# Side-chain changes in a minibinder against D-ribose pyranase

The starting design is a 66-residue minibinder that lays two helices across a surface of D-ribose pyranase made largely of loops. All structures and binding effects described here are computed, not measured.

Target: MKKGGILNPAICSLLAELGHMDELLIVDAGYPLPPDGHVIDLTLTPGIPRFLDVLRAVAEELVIESITVASEITEFSPKLYQEILKIVGDVDVDEIPHHEFKEQSLGVKGIIRTAEFTPYANVRLLSGSAF

Starting design: GYSRFDRLEILLKALYKTRDYITIAREELENNPDLSEKDKEEIREMIKELEEIQDKILRKLEEALA

Binder L11, A14 and I57 meet target F76, while binder Y21, I24, A25, M46 and L50 gather around target F117. Binder R7 and K60 form salt bridges with target E75, binder E49 with target R50, and binder E52 with target K79. Each design below is compared with the template, the best design up to that point.

## Design 1: D39->S

Binder D39, in helix 2, rests against target I48. Checked in silico, D39->S looks like a downgrade. Serine still meets target I48, but binder I43 no longer does. The shorter side chain may cover this hydrophobic residue less well.

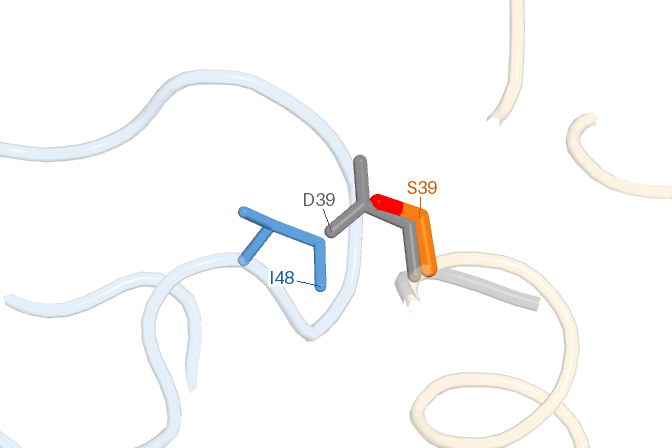
D39->S beside target I48, with the old side chain gray, the new one orange and target residues blue, as in all close-ups. Dashes in these pictures mark polar contacts in a single prediction; the text goes by what most predictions agree on, which may be fewer bonds.

## Design 2: I43->V

Binder I43, one turn along, also lies against target I48. With I43->V, the binder is predicted to bind about as strongly as the template. Valine gives up that contact and only grazes target P46, so the contact appears dispensable.

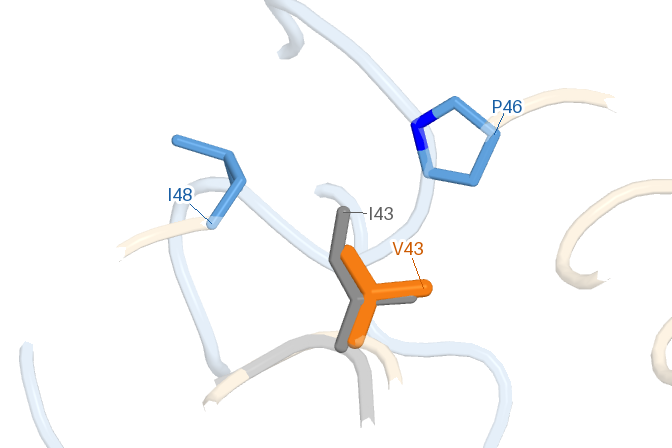
I43->V with target P46 and I48.

## Design 3: I53->M

Binder I53, in helix 2, sits against target P119. Swapping in methionine gives a far weaker predicted binder. The complex cannot be modelled with confidence, leaving no contacts to interpret. Possibly the longer side chain does not fit where compact isoleucine does.

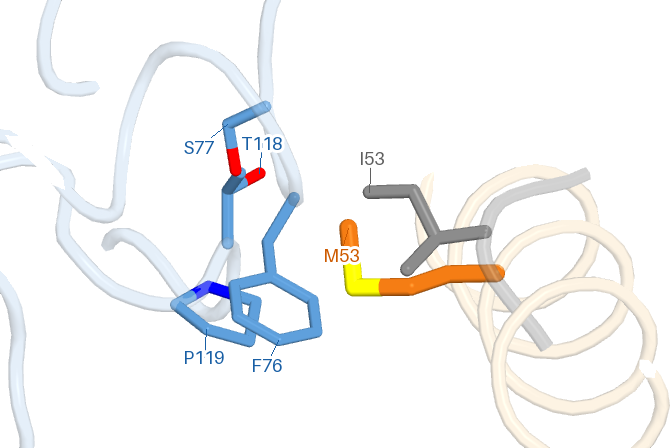
I53->M with target F76, S77, T118 and P119.

## Design 4: D39->Y

This change puts an aromatic ring in place of the binder aspartate next to target I48. Predicted binding moves downward. Tyrosine reaches target L44 as well as I48, but packing is lost between binder E28 and target T45, and between binder I43 and target I48. Its bulk may unsettle these neighbors.

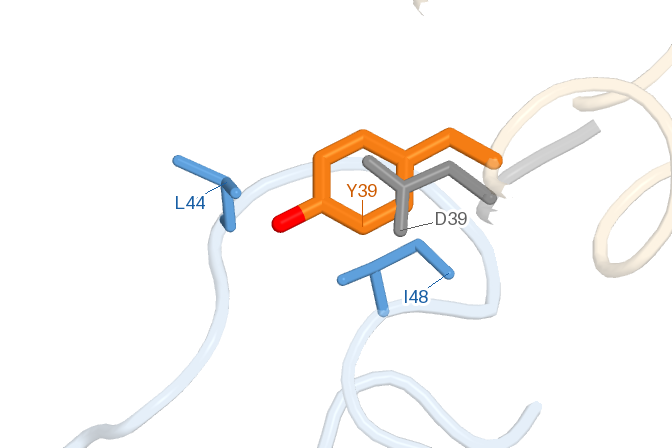
D39->Y with target L44 and I48.

## Design 5: I24->A

Binder I24, in helix 1, spans target P46 and F117. I24->A takes predicted binding below that of the template. Alanine keeps only the F117 contact, and the hydrogen bond from binder E28 to target T45 disappears. Binder K17 and Y21 find new contacts, but these apparently do not repay the loss of hydrophobic bulk.

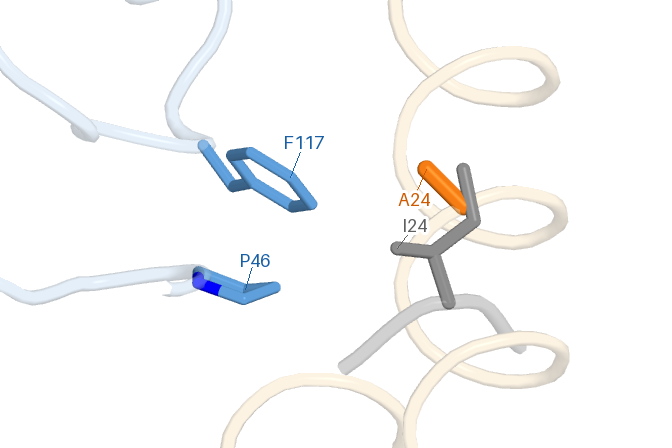
I24->A with target P46 and F117.

## Design 6: Y21->F

Binder Y21, in helix 1, leans on target F117, and Y21->F removes only its hydroxyl. In silico, this looks like a step down. Phenylalanine touches target G30 and F117, while binder I24 loses target P46 and binder I43 loses target I48. The hydroxyl may help position the ring, although the contacts do not establish this.

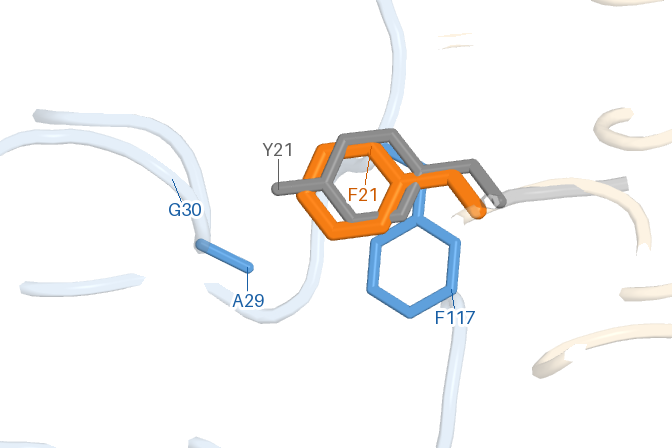
Y21->F with target A29, G30 and F117.

## Design 7: K17->V

Binder K17, in helix 1, only brushes target G30. With valine here, the binder is expected to bind less strongly. Valine makes no lasting target contact, and binder M46 gains target P46. The contacts do not explain the decline, though valine is generally less favorable in a helix than lysine.

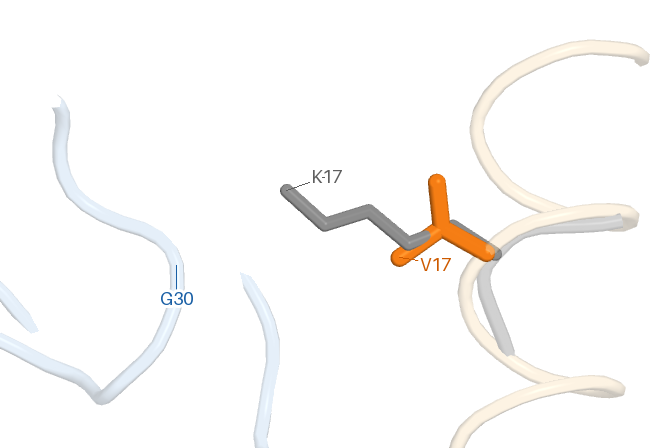
K17->V with target G30.

## Design 8: K56->M

Binder K56, in helix 2, lies at the fringe of target E75, F76 and P78. Swapping in methionine gives a stronger predicted binder, which becomes the template. M56 settles against target F76. An uncharged, flexible side chain probably covers this aromatic ring better than lysine can.

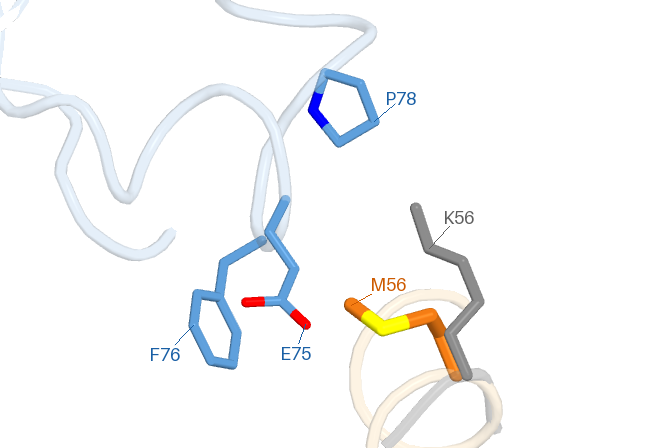
K56->M with target E75, F76 and P78.

## Design 9: M46->H

Binder M46, in helix 2, nestles among target P46, G47, R50, E116 and F117. With M46->H, predicted binding falls steeply. No reliable binding arrangement emerges. A rigid, polar ring is probably a poor substitute for methionine in so enclosed a site.

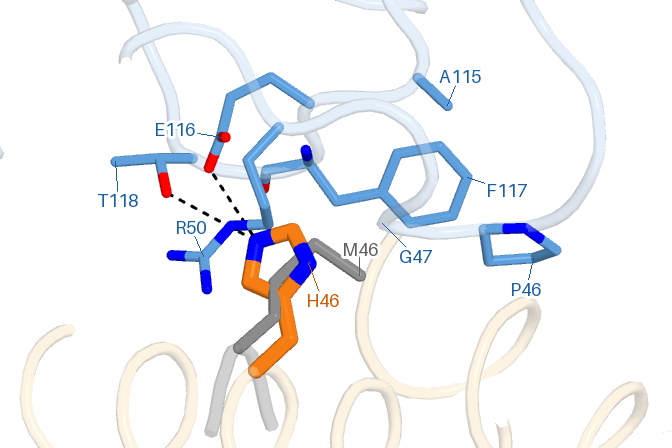
M46->H with target P46, G47, R50, A115, E116, F117 and T118.

## Design 10: D55->A

Binder D55, in helix 2, has no persistent contact with the target. D55->A leaves predicted binding level with the template and is not kept. Alanine makes no steady contact either, consistent with a position outside the interface.

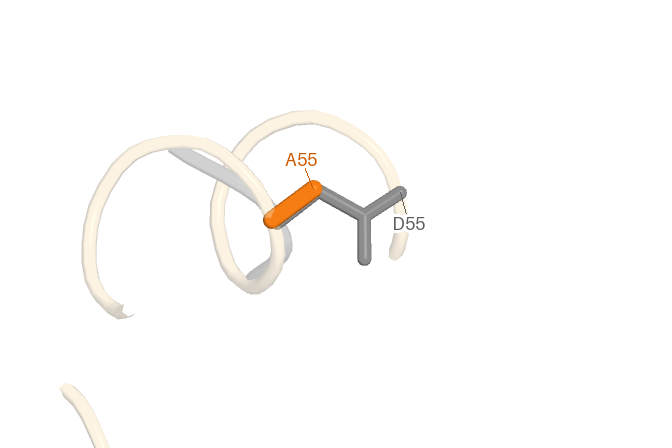
D55->A, with no target residue close enough to be drawn.

## Design 11: I53->V

This change shortens the binder isoleucine that meets target P119. Checked in silico, it makes little difference and is not kept. Valine retains that contact. Binder E42 gains packing and a backbone hydrogen bond with target R50, while binder I10 loses target F76. Taken with I53->M, this suggests a site suited to compact, branched side chains.

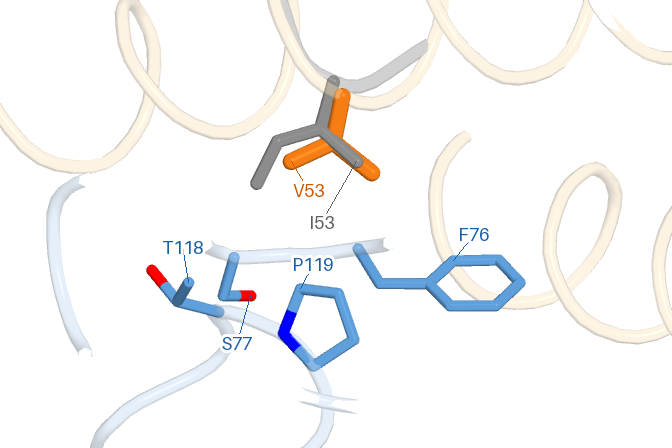
I53->V with target F76, S77, T118 and P119.

## Design 12: E42->T

Binder E42, in helix 2, sits near target D53, another negative charge. With E42->T, the binder is predicted to bind more strongly, and this design becomes the template. Threonine fits against target I48 and R50. Relief of the repulsion and the added packing may both contribute.

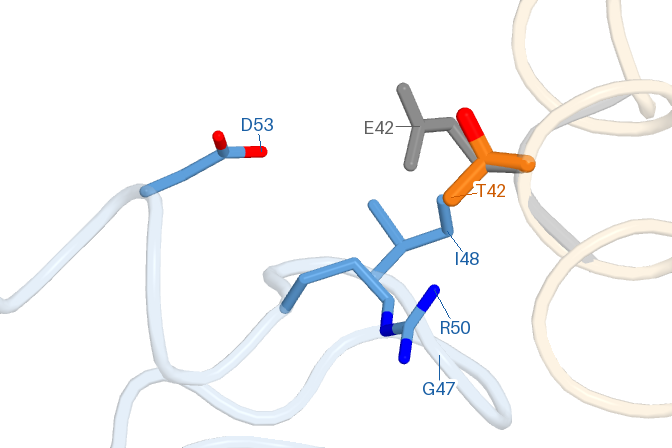
E42->T with target G47, I48, R50 and D53.

## Design 13: M46->H

In the template that now carries T42, binder M46 still contacts target P46, G47, R50, E116 and F117. Swapping in histidine gives a far weaker predicted binder here too. H46 touches target G47, R50, F117 and T118, and hydrogen-bonds to R50 and the F117 backbone. However, it loses target P46 and E116, and binder A25 loses target F117. The new hydrogen bonds apparently cannot replace methionine's pliable, nonpolar fit.

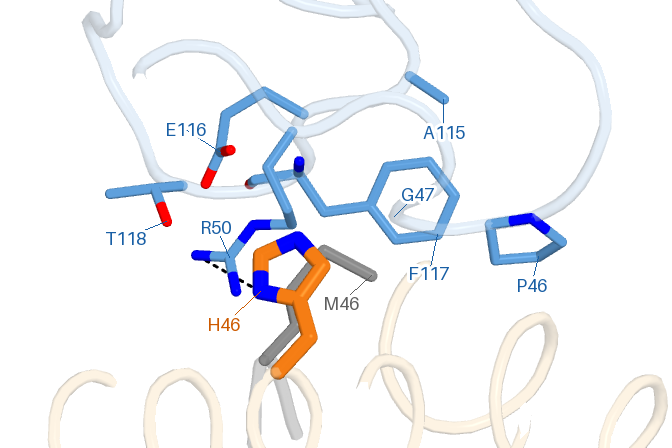
M46->H with target P46, G47, R50, A115, E116, F117 and T118.

## Design 14: A25->L

Binder A25, in helix 1, lies against target F117. With A25->L, predicted binding turns sharply downward. Leucine reaches target P46 as well as F117, and binder K17 and Y21 gain contacts. But binder E28 loses both its hydrogen bond and its packing with target T45, and binder D39 leaves target I48. The larger side chain probably pries the binder out of position.

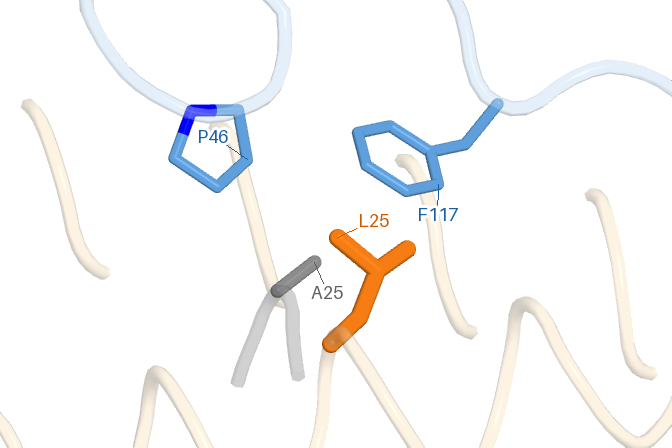
A25->L with target P46 and F117.

## Design 15: D39->N

This change replaces the binder aspartate beside target I48 with its neutral amide. Predicted binding is flat, and the template stands. Asparagine keeps the contact, suggesting that the charge matters little.

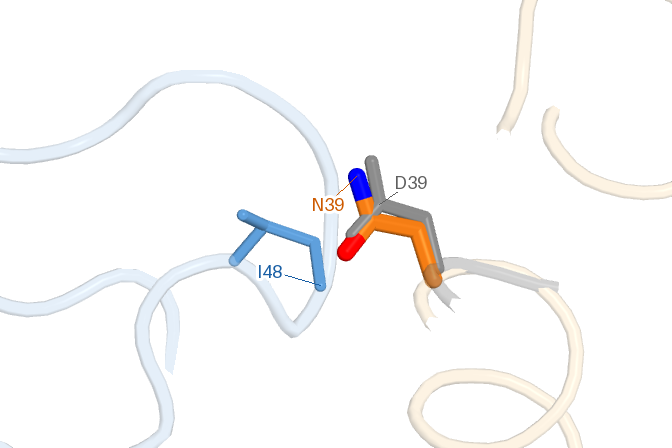
D39->N with target I48.

## Design 16: A14->T

Binder A14, in helix 1, abuts target F76. In silico, A14->T looks about even with the template and is not kept. Threonine touches target P119 as well as F76, so there seems to be room for it, but the extra contact brings no evident benefit.

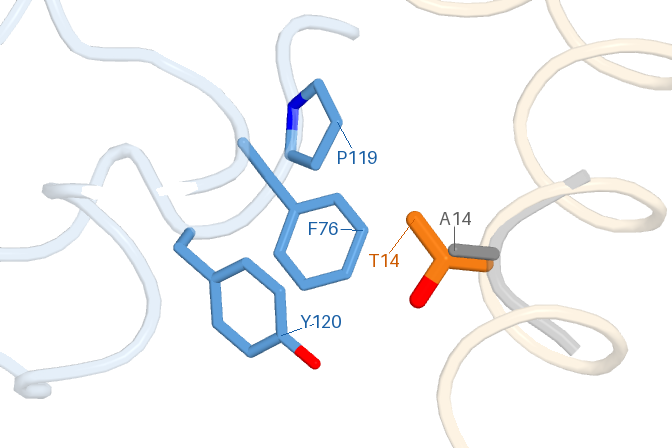
A14->T with target F76, P119 and Y120.

## Design 17: D39->E

This change lengthens binder D39, next to target I48, by one methylene. The binder is expected to bind about as strongly as before, and the template stands. Glutamate keeps the contact. The position seems to favor medium-sized polar side chains over small serine or bulky tyrosine, although those two were tried on an earlier template.

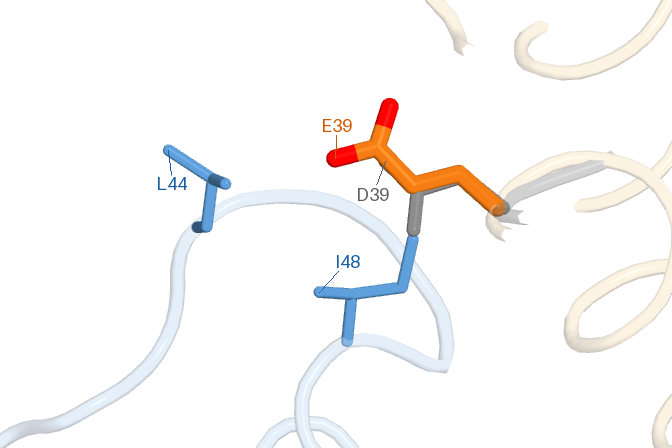
D39->E with target L44 and I48.

## The final design: K56->M + E42->T

The best design overall carries K56->M + E42->T. It is predicted to bind more strongly than the starting design, and its interface is modelled with confidence.

Final design: GYSRFDRLEILLKALYKTRDYITIAREELENNPDLSEKDKETIREMIKELEEIQDMILRKLEEALA

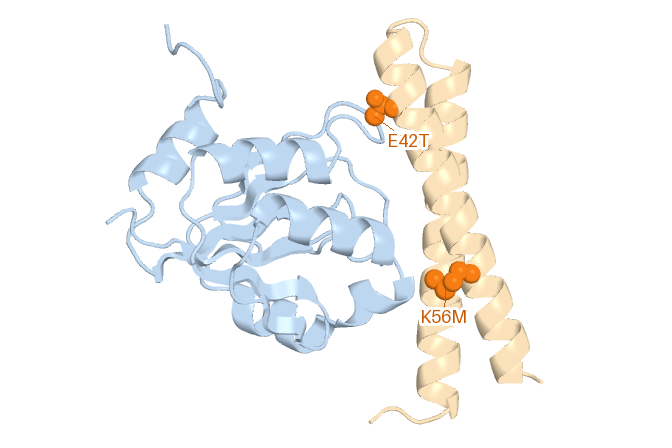
The whole final complex, with the target pale blue, the binder pale orange and the side chains that differ from the start as orange spheres.

## What this target wants from a binder

The predictions favor nonpolar cover for two target phenylalanines. Target F76 is met by binder I10, L11, A14, M56 and I57, with methionine preferred to lysine at 56. Target F117 is met by binder Y21, I24, A25, M46 and L50. Here the models favor tyrosine at 21, whose hydroxyl can hydrogen-bond to the target G30 backbone, along with hydrophobic bulk at 24, a small residue at 25 and flexible methionine at 46. Between these patches, target P119 suits isoleucine or valine at binder position 53.

Beside target I48, the predictions favor neutral threonine at binder position 42 and aspartate, asparagine or glutamate at 39. The salt bridges to target E75, R50 and K79 and the hydrogen bond from binder E28 to target T45 remain in the final model, though none was tested directly.

The predictions argue most strongly against leucine at binder position 25, methionine at 53 and histidine at 46. They also disfavor valine at 17 and glutamate at 42, near target D53. Added contacts appear to help only when the surrounding fit is preserved.